A phenylalanine flanked by acidic residues on a helix was the most distinctive feature of this site on the target, a DNA-binding MerR transcriptional regulator from Actinomycetes. The binder was a nanobody. All structures and binding effects described here were computed, and none was measured.

Target sequence: MRIGELSAATGVSSRSLRYYEQQGLLRSRRTANGYREYEPDAVEQVAFIQDLFSAGLSSKVIRDSLPLAGHTRTEADCSALLTRVREVRDELARQELRLAQRRKTLDSYLAGEATPRGMLAASPRQAADSTAD

Starting nanobody: EVQLVESGGGVVQPGGSLRLSCAASGFTISDYSMNWYRQAAGIERELIATITARGLISYVDSVKGRFTISRDNSENTMYLQMNSLRAEDTGLYYCARRKRLISPKFYWGQGTLVTVSS

In silico complex, binder last:
Amino acid sequence: MRIGELSAATGVSSRSLRYYEQQGLLRSRRTANGYREYEPDAVEQVAFIQDLFSAGLSSKVIRDSLPLAGHTRTEADCSALLTRVREVRDELARQELRLAQRRKTLDSYLAGEATPRGMLAASPRQAADSTAD
Amino acid sequence: EVQLVESGGGVVQPGGSLRLSCAASGFTISDYSMNWYRQAAGIERELIATITARGLISYVDSVKGRFTISRDNSENTMYLQMNSLRAEDTGLYYCARRKRLISPKFYWGQGTLVTVSS
């Protein structure tokens, strides 16, 4: 399929698709007329790349774990990338927990508070910045 | 155990229609990209349609506008509606899922035969 068709099918701009190619995350080939052409499974690959970027993985991490340019993808390559994906998922889970704890602390002051003075009278615990993993 | 079972193949005249089904078990179909492949005699399996976990759909040019991929998450089943069938559409039709998100390996069904003949 051409870059315009891939862009329409994925909702990813042609500029972003060219960036993915420049980063070695997406393969294309040239037709006899010099146009970019993508393999039939490119929609799945672009959807995957977009998901990883949305989850906060960098192009460097994705490229280093799953080299598309010059290499045939193996099960070992897939396992290495999935290990990195799991690490990022686990860190996000820890961040969610920390943010939830901080929000709960503030909610406690607001729930026990009929006036601004309640904060001064009801500080039985020190409010602390989240610092631990 | 992951299983994929295709059904709905048969003999049809050119210009006819068929609807293929792929019943999935052992996993939730909406969590994965699902694929239809076809294999004509003496040729390697060809990817013809994909529906991603997010519901993005792609087709190869030879079936675009004639075939429609869909899924019913409540039935855990994928479909391929095939209209305006041609002799060159004859072959074994397989549903497939990658073993892992980006794996080069797939789970395959046994296939269902589609014959288009006058």
């Amino acid at each position: 399929m051409r870059i315009g068709e891939l862009s329409a099918a994925t909702g990813v701009s042609s500029r972003s698709l060219r960036y993915y190619e420049q980063q070695g995350l997406l393969r294309s080939r040239r037709t006899a007329n010099g146009y970019r052409e993508y393999e039939p499974d490119a929609v799945e690959q672009v959807a995957f790349i977009q998901d990883l970027f949305s989850a906060g993985l960098s192009s460097k991490v994705i490229r280093d774990s799953l080299p598309l340019a010059g290499h045939t993808r193996t099960e070992a390559d897939c396992s290495a990338l999935l290990t990195r994906v799991r690490e990022v998922r686990d860190e996000l889970a820890r961040q969610e927990l920390r943010l939830a704890q901080r929000r709960k602390t503030l909610d406690s002051y607001l729930a026990g508070e009929a006036t601004p003075r309640g904060m001064l009278a009801a500080s039985p615990r020190q409010a602390a910045d989240s610092t631990a993993d | 155990e992951v299983q994929l079972v295709e059904s709905g193949g048969g003999v049809v005249q050119p210009g006819g229609s068929l609807r293929l089904s792929c019943a999935a078990s052992g996993f939730t179909i909406s969590d994965y990209s699902m694929n239809w492949y076809r294999q004509a005699a003496g040729i390697e399996r060809e990817l013809i349609a994909t529906i991603t976990a997010r519901g993005l759909i792609s087709y190869v040019d030879s079936v675009k506008g004639r075939f429609t991929i869909s899924r019913d998450n409540s039935e855990n089943t994928m479909y391929l509606q095939m209209n305006s069938l041609r002799a060159e559409d004859t072959g074994l039709y397989y549903c497939a899922r990658r073993k892992r998100l980006i794996s080069p390996k797939f789970y395959w069904g046994q296939g269902t035969l589609v014959t288009v003949s006058s």

Residues are numbered sequentially along each chain, not by an antibody scheme. Each candidate was made from the current lead and compared with it, beginning with the starting nanobody, which had no reliably predicted position on the target.

The first candidate, with tyrosine in place of Arg98 in the nanobody's CDR3 loop, was expected to be a weaker binder. A positive charge gave way to an aromatic ring, but neither version could be placed with confidence, so contacts could not explain the result.

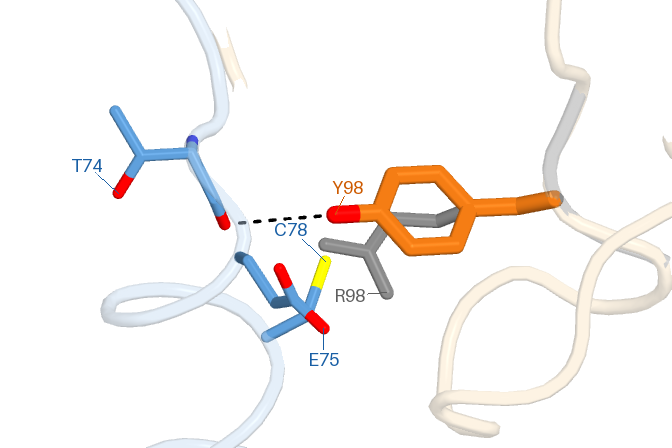
Tyrosine (orange) in place of Arg98 (gray), with target residues Thr74, Glu75 and Cys78 (blue). In every panel, a dashed line is a polar contact in that particular model; the description keeps to bonds found in a majority of the models.

Arginine in place of Ser33, in CDR1, was expected to reduce affinity. The new side chain was much longer and charged, though the binding geometry remained too uncertain to say whether either property mattered.

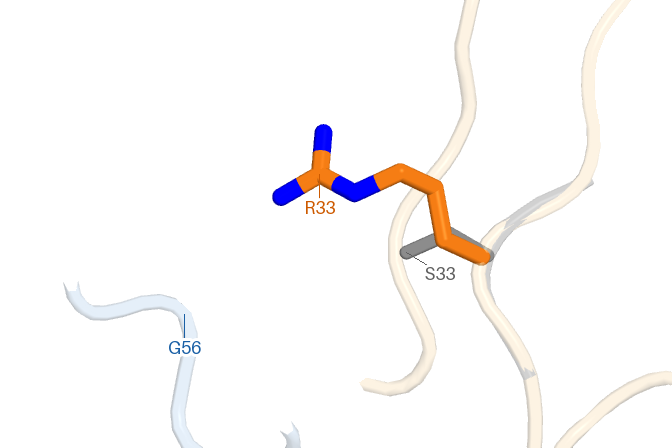
Arginine in place of Ser33, with target Gly56.

With leucine in place of Arg100, in CDR3, predicted binding was reduced. Leucine offered none of arginine's charge or side-chain hydrogen bonding, but there was no dependable structure to interpret. The starting nanobody remained the current lead.

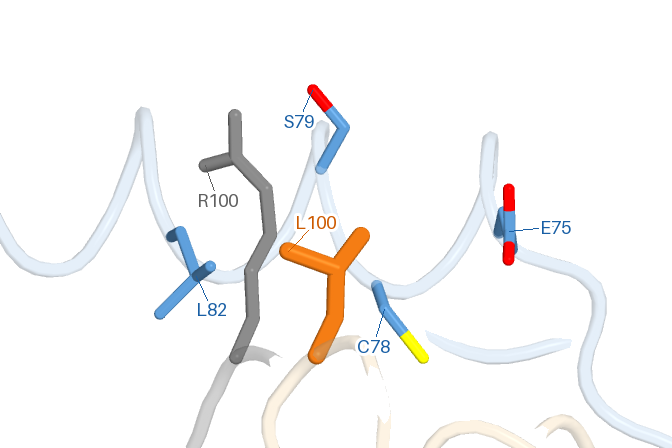
Leucine in place of Arg100, with target Glu75, Cys78, Ser79 and Leu82.

Phenylalanine in place of Ile102, also in CDR3, was predicted to stabilize the complex. A well-defined arrangement now emerged, with the ring lying against target Glu44, Gln45, Phe48, Leu66, Arg73 and Leu81. A broad, flat side chain probably filled this partly hydrophobic hollow better than branched isoleucine had. This candidate became the current lead.

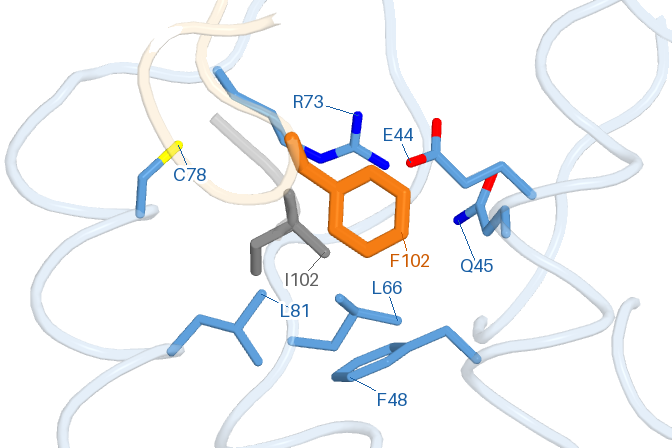
Phenylalanine in place of Ile102, with target residues including Phe48, Leu66, Arg73 and Leu81.

The next candidate combined tyrosine in place of Leu56, in CDR2, with proline in place of Leu101, in CDR3, and was expected to be a stronger binder. Leu56 had touched target Val43, whereas tyrosine lay against Ala9, Thr10 and Gly11, small residues that could leave room for a ring. Proline kept Leu101's contact with target Phe48 but gave up Leu81 and Leu82.

Elsewhere, the binder's Arg98 gained packing against target Glu44 and Phe48, and its Phe102 reached target Ile49. Hydrogen bonds from binder Ser33 to target Glu44 and from binder Arg54 to the target's Ala47 backbone were lost. Neither change could be credited alone, and both were carried forward.

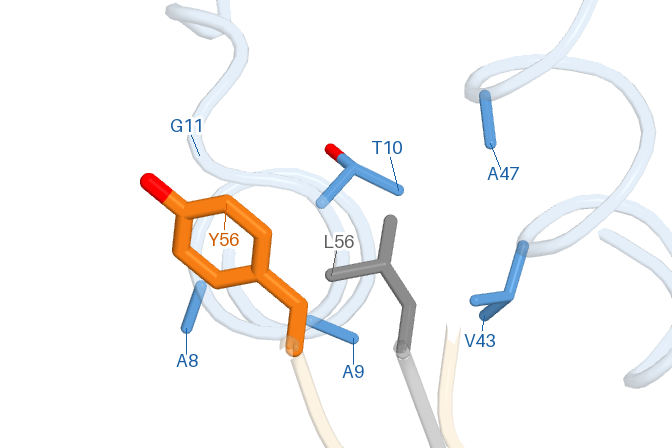
Tyrosine in place of Leu56, with target residues including Ala9, Thr10, Gly11 and Val43.

Isoleucine in place of Arg100, together with leucine in place of Phe102, was expected to reduce affinity sharply. Arg100 had formed a salt bridge with target Glu75 and a hydrogen bond to Ser79 while resting on Leu82, and isoleucine preserved only the Leu82 contact. Leu102 still met target Phe48, Leu66 and Arg73, adding Gln45 and a backbone hydrogen bond to Arg73, but lost Ile49 and Leu81. The missing polar bonds, a less well filled hollow or both could have been responsible.

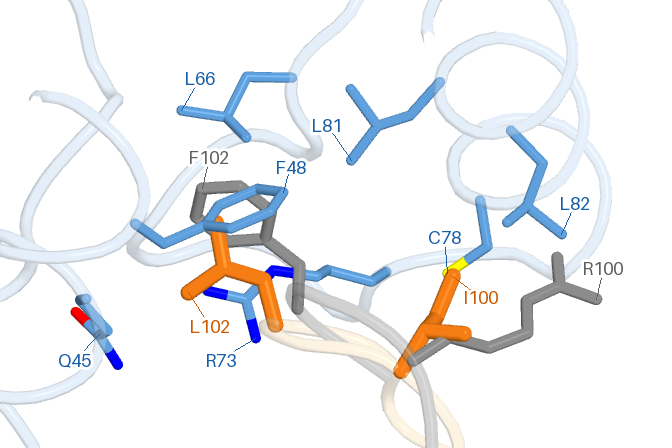
Isoleucine in place of Arg100 and leucine in place of Phe102, with target residues including Phe48, Arg73, Leu81 and Leu82.

A candidate with arginine in place of Phe102 and lysine in place of Ser103 was expected to be a far weaker binder. It removed the ring from the hollow along with the serine that had hydrogen-bonded to target Glu75, and no trustworthy arrangement remained. Burying a charge among the target's phenylalanine and leucines was a plausible cost, though the lysine might also have contributed.

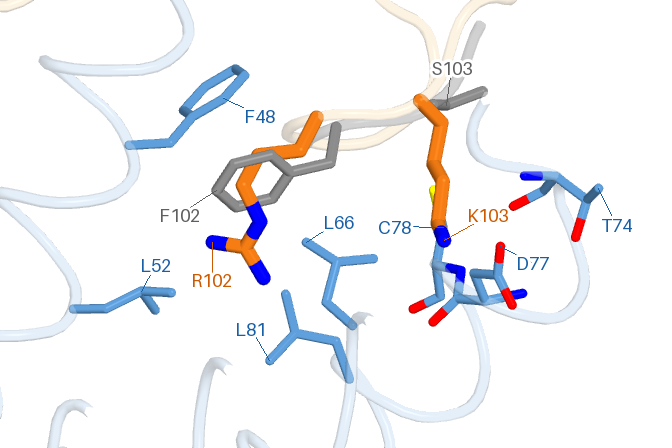
Arginine in place of Phe102 and lysine in place of Ser103, with target residues including Phe48, Leu66, Asp77 and Leu81.

Predicted binding was greatly reduced with tyrosine in place of Ser33, asparagine in place of Tyr56 and tyrosine in place of Phe102. The original residues had touched target Glu44, the stretch from Ala9 to Gly11 and the Phe48 hollow, respectively. With every CDR altered and the new geometry uncertain, the loss could not be traced to one change.

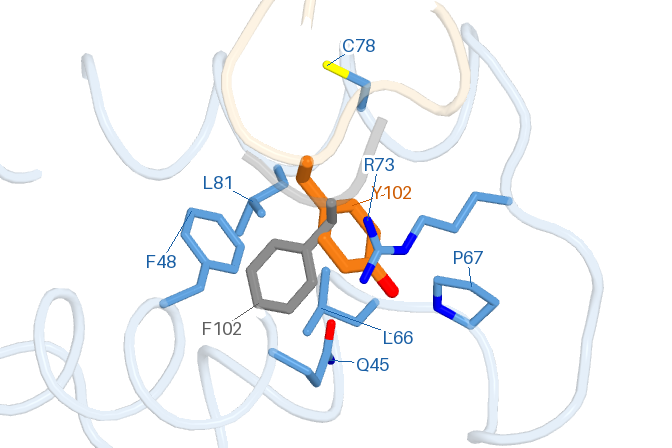
Tyrosine in place of Phe102, with target residues including Phe48, Leu66, Arg73 and Leu81.

Methionine in place of Tyr56 was predicted to destabilize the complex. It retained target Ala9 and Thr10 and exchanged Gly11 for Ala47. The binder's Thr50 and Thr52 gained contact with target Val43, while its Val60 lost target Pro40 and its Phe102 lost target Ile49. A flexible chain may have covered this patch less well than the ring, but the mixed gains and losses gave no clear explanation.

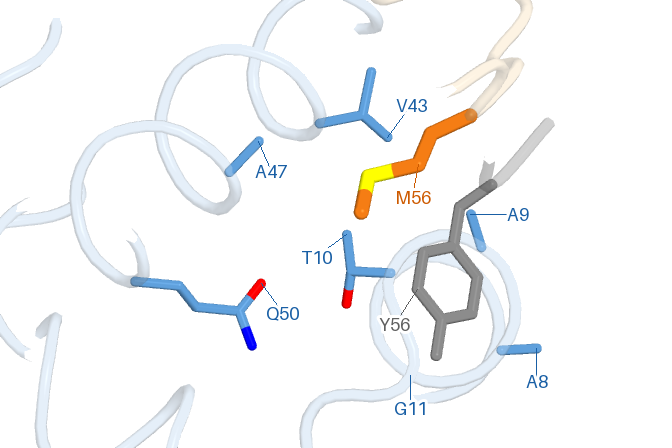
Methionine in place of Tyr56, with target residues including Ala9, Thr10, Gly11 and Ala47.

Taken together, tyrosine in place of Ser33, leucine in place of Phe102 and tryptophan in place of Phe106 were expected to reduce affinity greatly. The nanobody could no longer be positioned reliably. Its Phe106, in CDR3, had made no consistent target contact, so suspicion fell more on the added bulk beside target Glu44 and the ring missing from the hollow, although neither was isolated here.

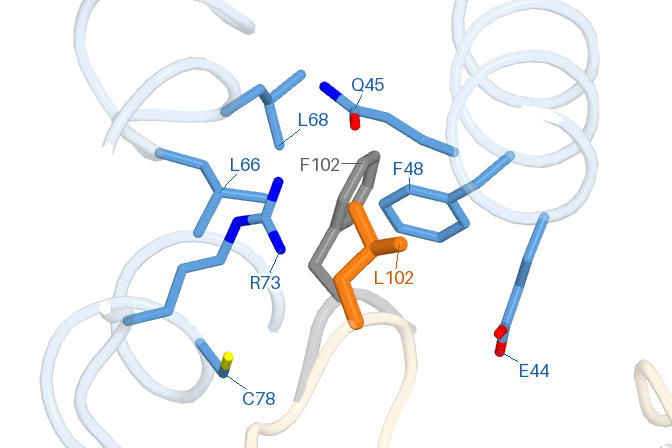
Leucine in place of Phe102, with target residues including Glu44, Phe48, Leu66 and Arg73.

Isoleucine in place of Ser58, in CDR2, was predicted to destabilize the complex severely. Serine had sat against target Val43, and this change alone left the binding geometry unresolved. Isoleucine is ordinarily a good partner for valine, so the result suggested that there was too little room for it.

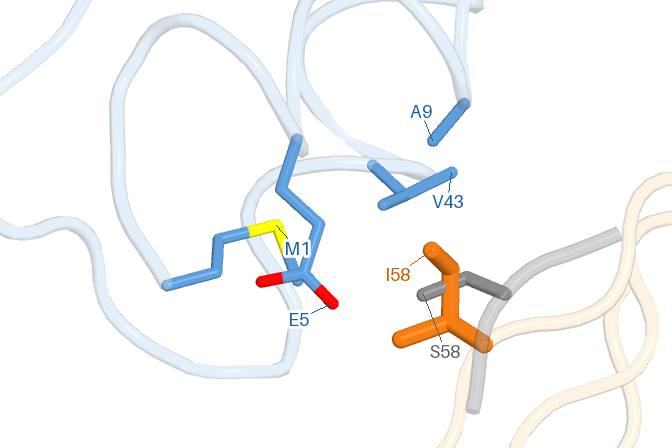
Isoleucine in place of Ser58, with target Met1, Glu5, Ala9 and Val43.

With phenylalanine in place of Pro101, the nanobody was expected to be a weaker binder. The larger residue touched only target Phe48, as proline had. Meanwhile, the binder's Tyr56, Arg98 and Phe102 lost contact with target Gly11, Phe48 and Ile49, respectively, although CDR2 gained packing on target Val43 and Ala47. In this setting the ring seemed to disturb its neighbours without finding new partners.

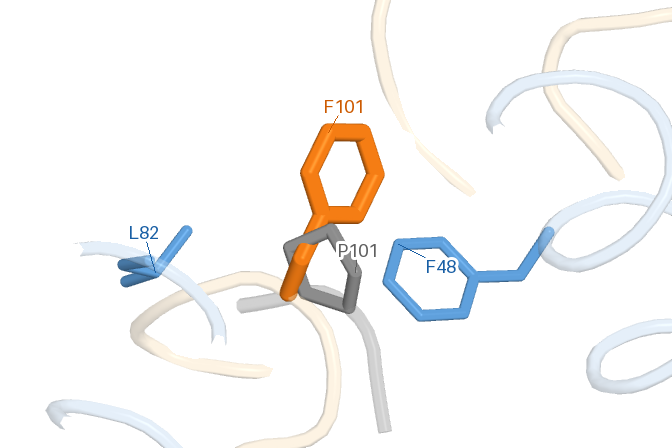
Phenylalanine in place of Pro101, with target Phe48 and Leu82.

Glutamate in place of Pro104, in CDR3, left predicted binding much reduced. Proline had rested on target Arg73 and Thr74, whereas the glutamate version had no well-defined placement. Losing proline's packing and backbone rigidity may have loosened the loop, and a negative charge near target Glu75 could have added to the cost.

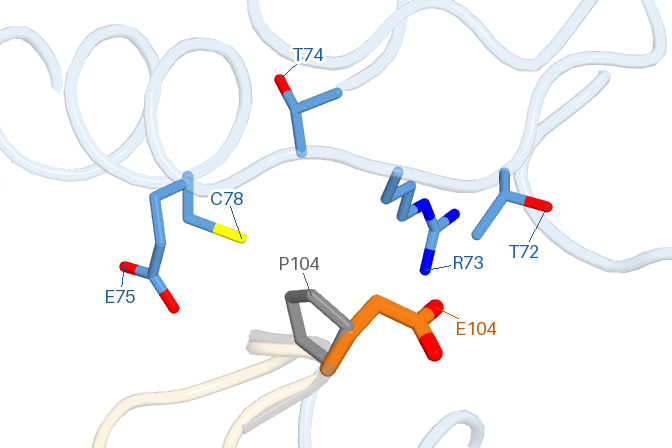
Glutamate in place of Pro104, with target residues including Arg73, Thr74 and Glu75.

Glycine in place of Ser58 was expected to enhance affinity. Glycine itself only grazed target Met1, Pro40 and Val43, but binder Thr50 now packed against target Asp41 and Val43, and binder Ser33 regained its hydrogen bond to target Glu44. Some packing by the binder's Tyr56, Val60 and Arg98 was lost. Removing the side chain probably let neighbouring residues settle closer, a reading that also fitted the isoleucine result. This candidate became the current lead.

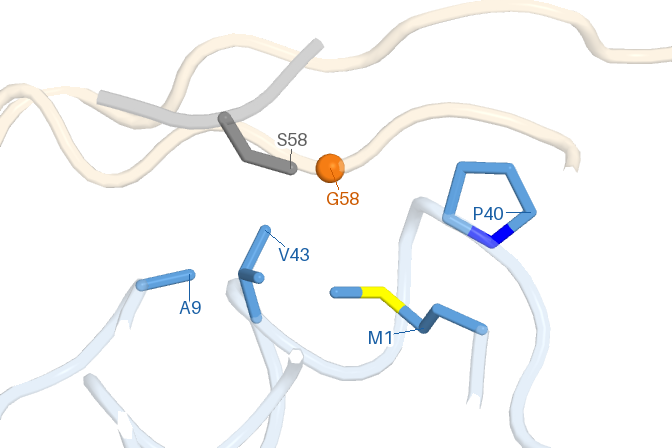
Glycine in place of Ser58, with target Met1, Ala9, Pro40 and Val43.

Pairing alanine in place of Arg98 with tryptophan in place of Phe102 was predicted to destabilize the complex greatly. In the current lead, Arg98 formed salt bridges with target Asp41 and Glu44, which alanine could not supply, and tryptophan may have been too large for the hollow. Without a credible structure or separate changes, the two explanations could not be distinguished.

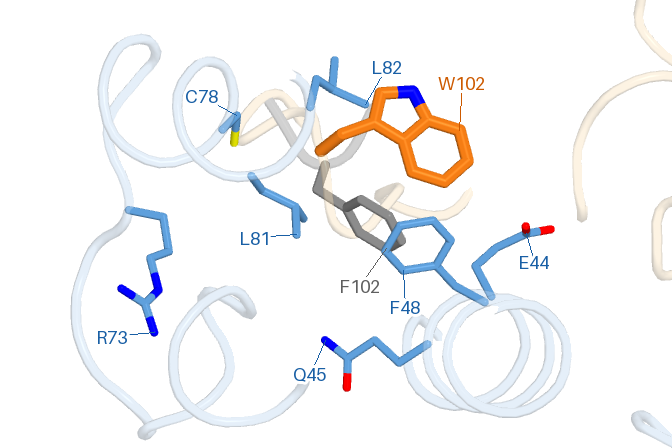
Tryptophan in place of Phe102, with target residues including Glu44, Phe48, Arg73 and Leu81.

The candidate carrying alanine in place of Arg54, methionine in place of Gly58 and histidine in place of Pro104 was expected to be a much weaker binder. Arg54, in CDR2, had made a hydrogen bond to target Gln50 and a salt bridge with Asp51, while binder Pro104 had lain against target Thr74 and Glu75. The new contacts were uncertain, and either loss, or the return of bulk at position 58, could have been costly.

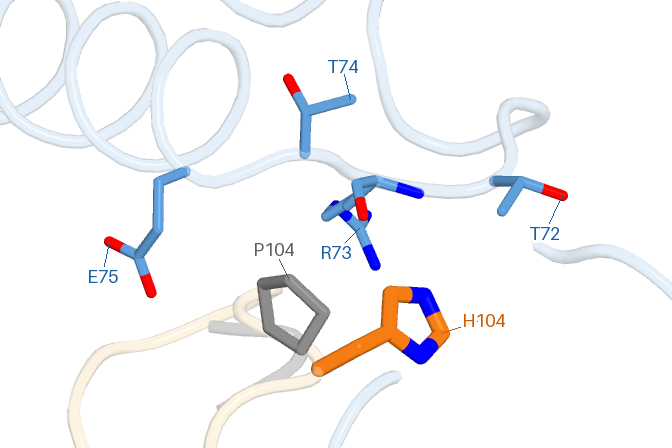
Histidine in place of Pro104, with target Thr72, Arg73, Thr74 and Glu75.

Predicted binding was reduced with serine in place of Pro104. Serine merely brushed target Glu75, where proline had packed against both Thr74 and Glu75. The binder also lost the hydrogen bond from Ser33 to target Glu44 and the contact of Pro101 with target Leu82. Since even a small, neutral replacement fared worse, proline's shape and stiffness probably mattered in themselves.

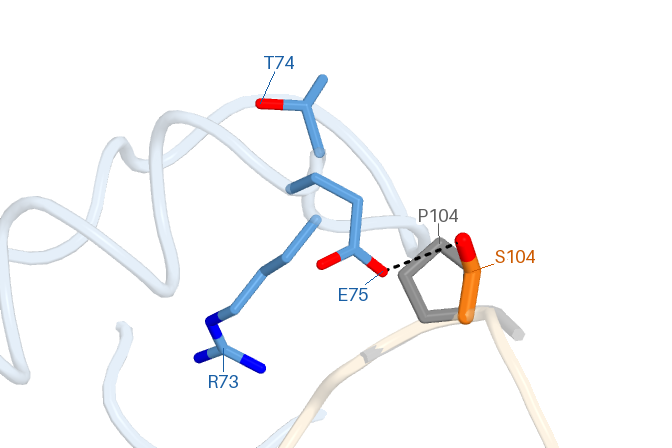
Serine in place of Pro104, with target Arg73, Thr74 and Glu75.

Leucine in place of Tyr56, phenylalanine in place of Pro101 and arginine in place of Lys105 were together expected to enhance affinity. In the current lead, Tyr56 had hydrogen-bonded to the backbone of target Thr10 and touched Thr10, Val43 and Ala47, of which leucine kept only Val43. Pro101 had by then touched only target Leu82, whereas phenylalanine spread across Glu44, Phe48, Leu81 and Leu82. Arg105, in CDR3, lay against target Glu75 as lysine had. Losses elsewhere included the salt bridge from binder Arg98 to target Glu44.

The broader packing at position 101 was a tempting explanation, but that change alone had reduced predicted binding earlier. Any benefit may have depended on Gly58 or the accompanying changes. All three changes were kept.

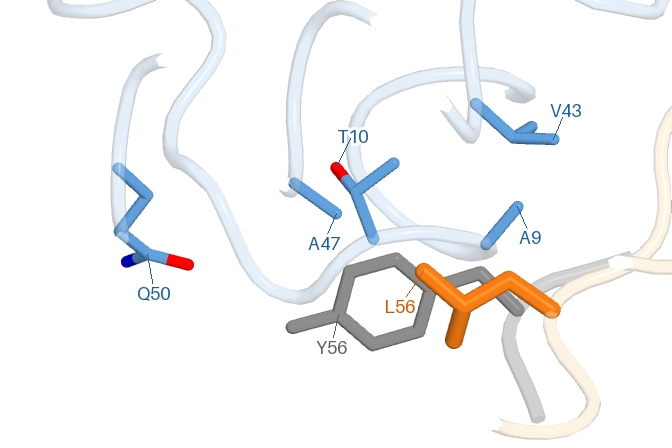
Leucine in place of Tyr56, with target residues including Thr10, Val43 and Ala47.

This candidate was the best overall and was expected to be a far stronger binder than the starting nanobody. It differed from the start at Gly58, Phe101, Phe102 and Arg105, and its interface was predicted with confidence.

Final nanobody: EVQLVESGGGVVQPGGSLRLSCAASGFTISDYSMNWYRQAAGIERELIATITARGLIGYVDSVKGRFTISRDNSENTMYLQMNSLRAEDTGLYYCARRKRFFSPRFYWGQGTLVTVSS

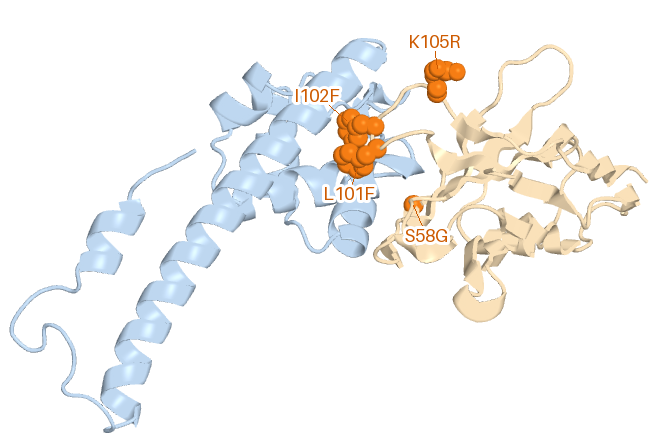
The whole final complex, with the target pale blue, the binder pale orange and the side chains that differ from the start as orange spheres.

The predictions favored a binder that placed Phe102 in the hollow by target Gln45, Arg73 and Leu81, with Phe101 covering target Phe48 and Leu82 in the final combination. They also favored a rigid Pro104 against the target's loop from Arg73 to Glu75, glycine at position 58 near target Val43, and a small Ser33 hydrogen-bonding to target Glu44. Preferences at binder positions 56 and 101 were less settled and appeared to depend on the surrounding sequence.

Around that core, the modelled interface paired opposite charges: binder Arg54 with target Asp51, binder Arg98 with target Asp41, and framework Asp61 and Lys64 with target Arg2 and Glu5. The binder's Arg100 and Ser103 added hydrogen bonds to target Ser79 and Glu75. The predictions disfavored bulk at positions 33 and 58, removal of Arg98, Arg100 or Pro104, and every candidate that replaced Phe102, although those replacements always came with other changes.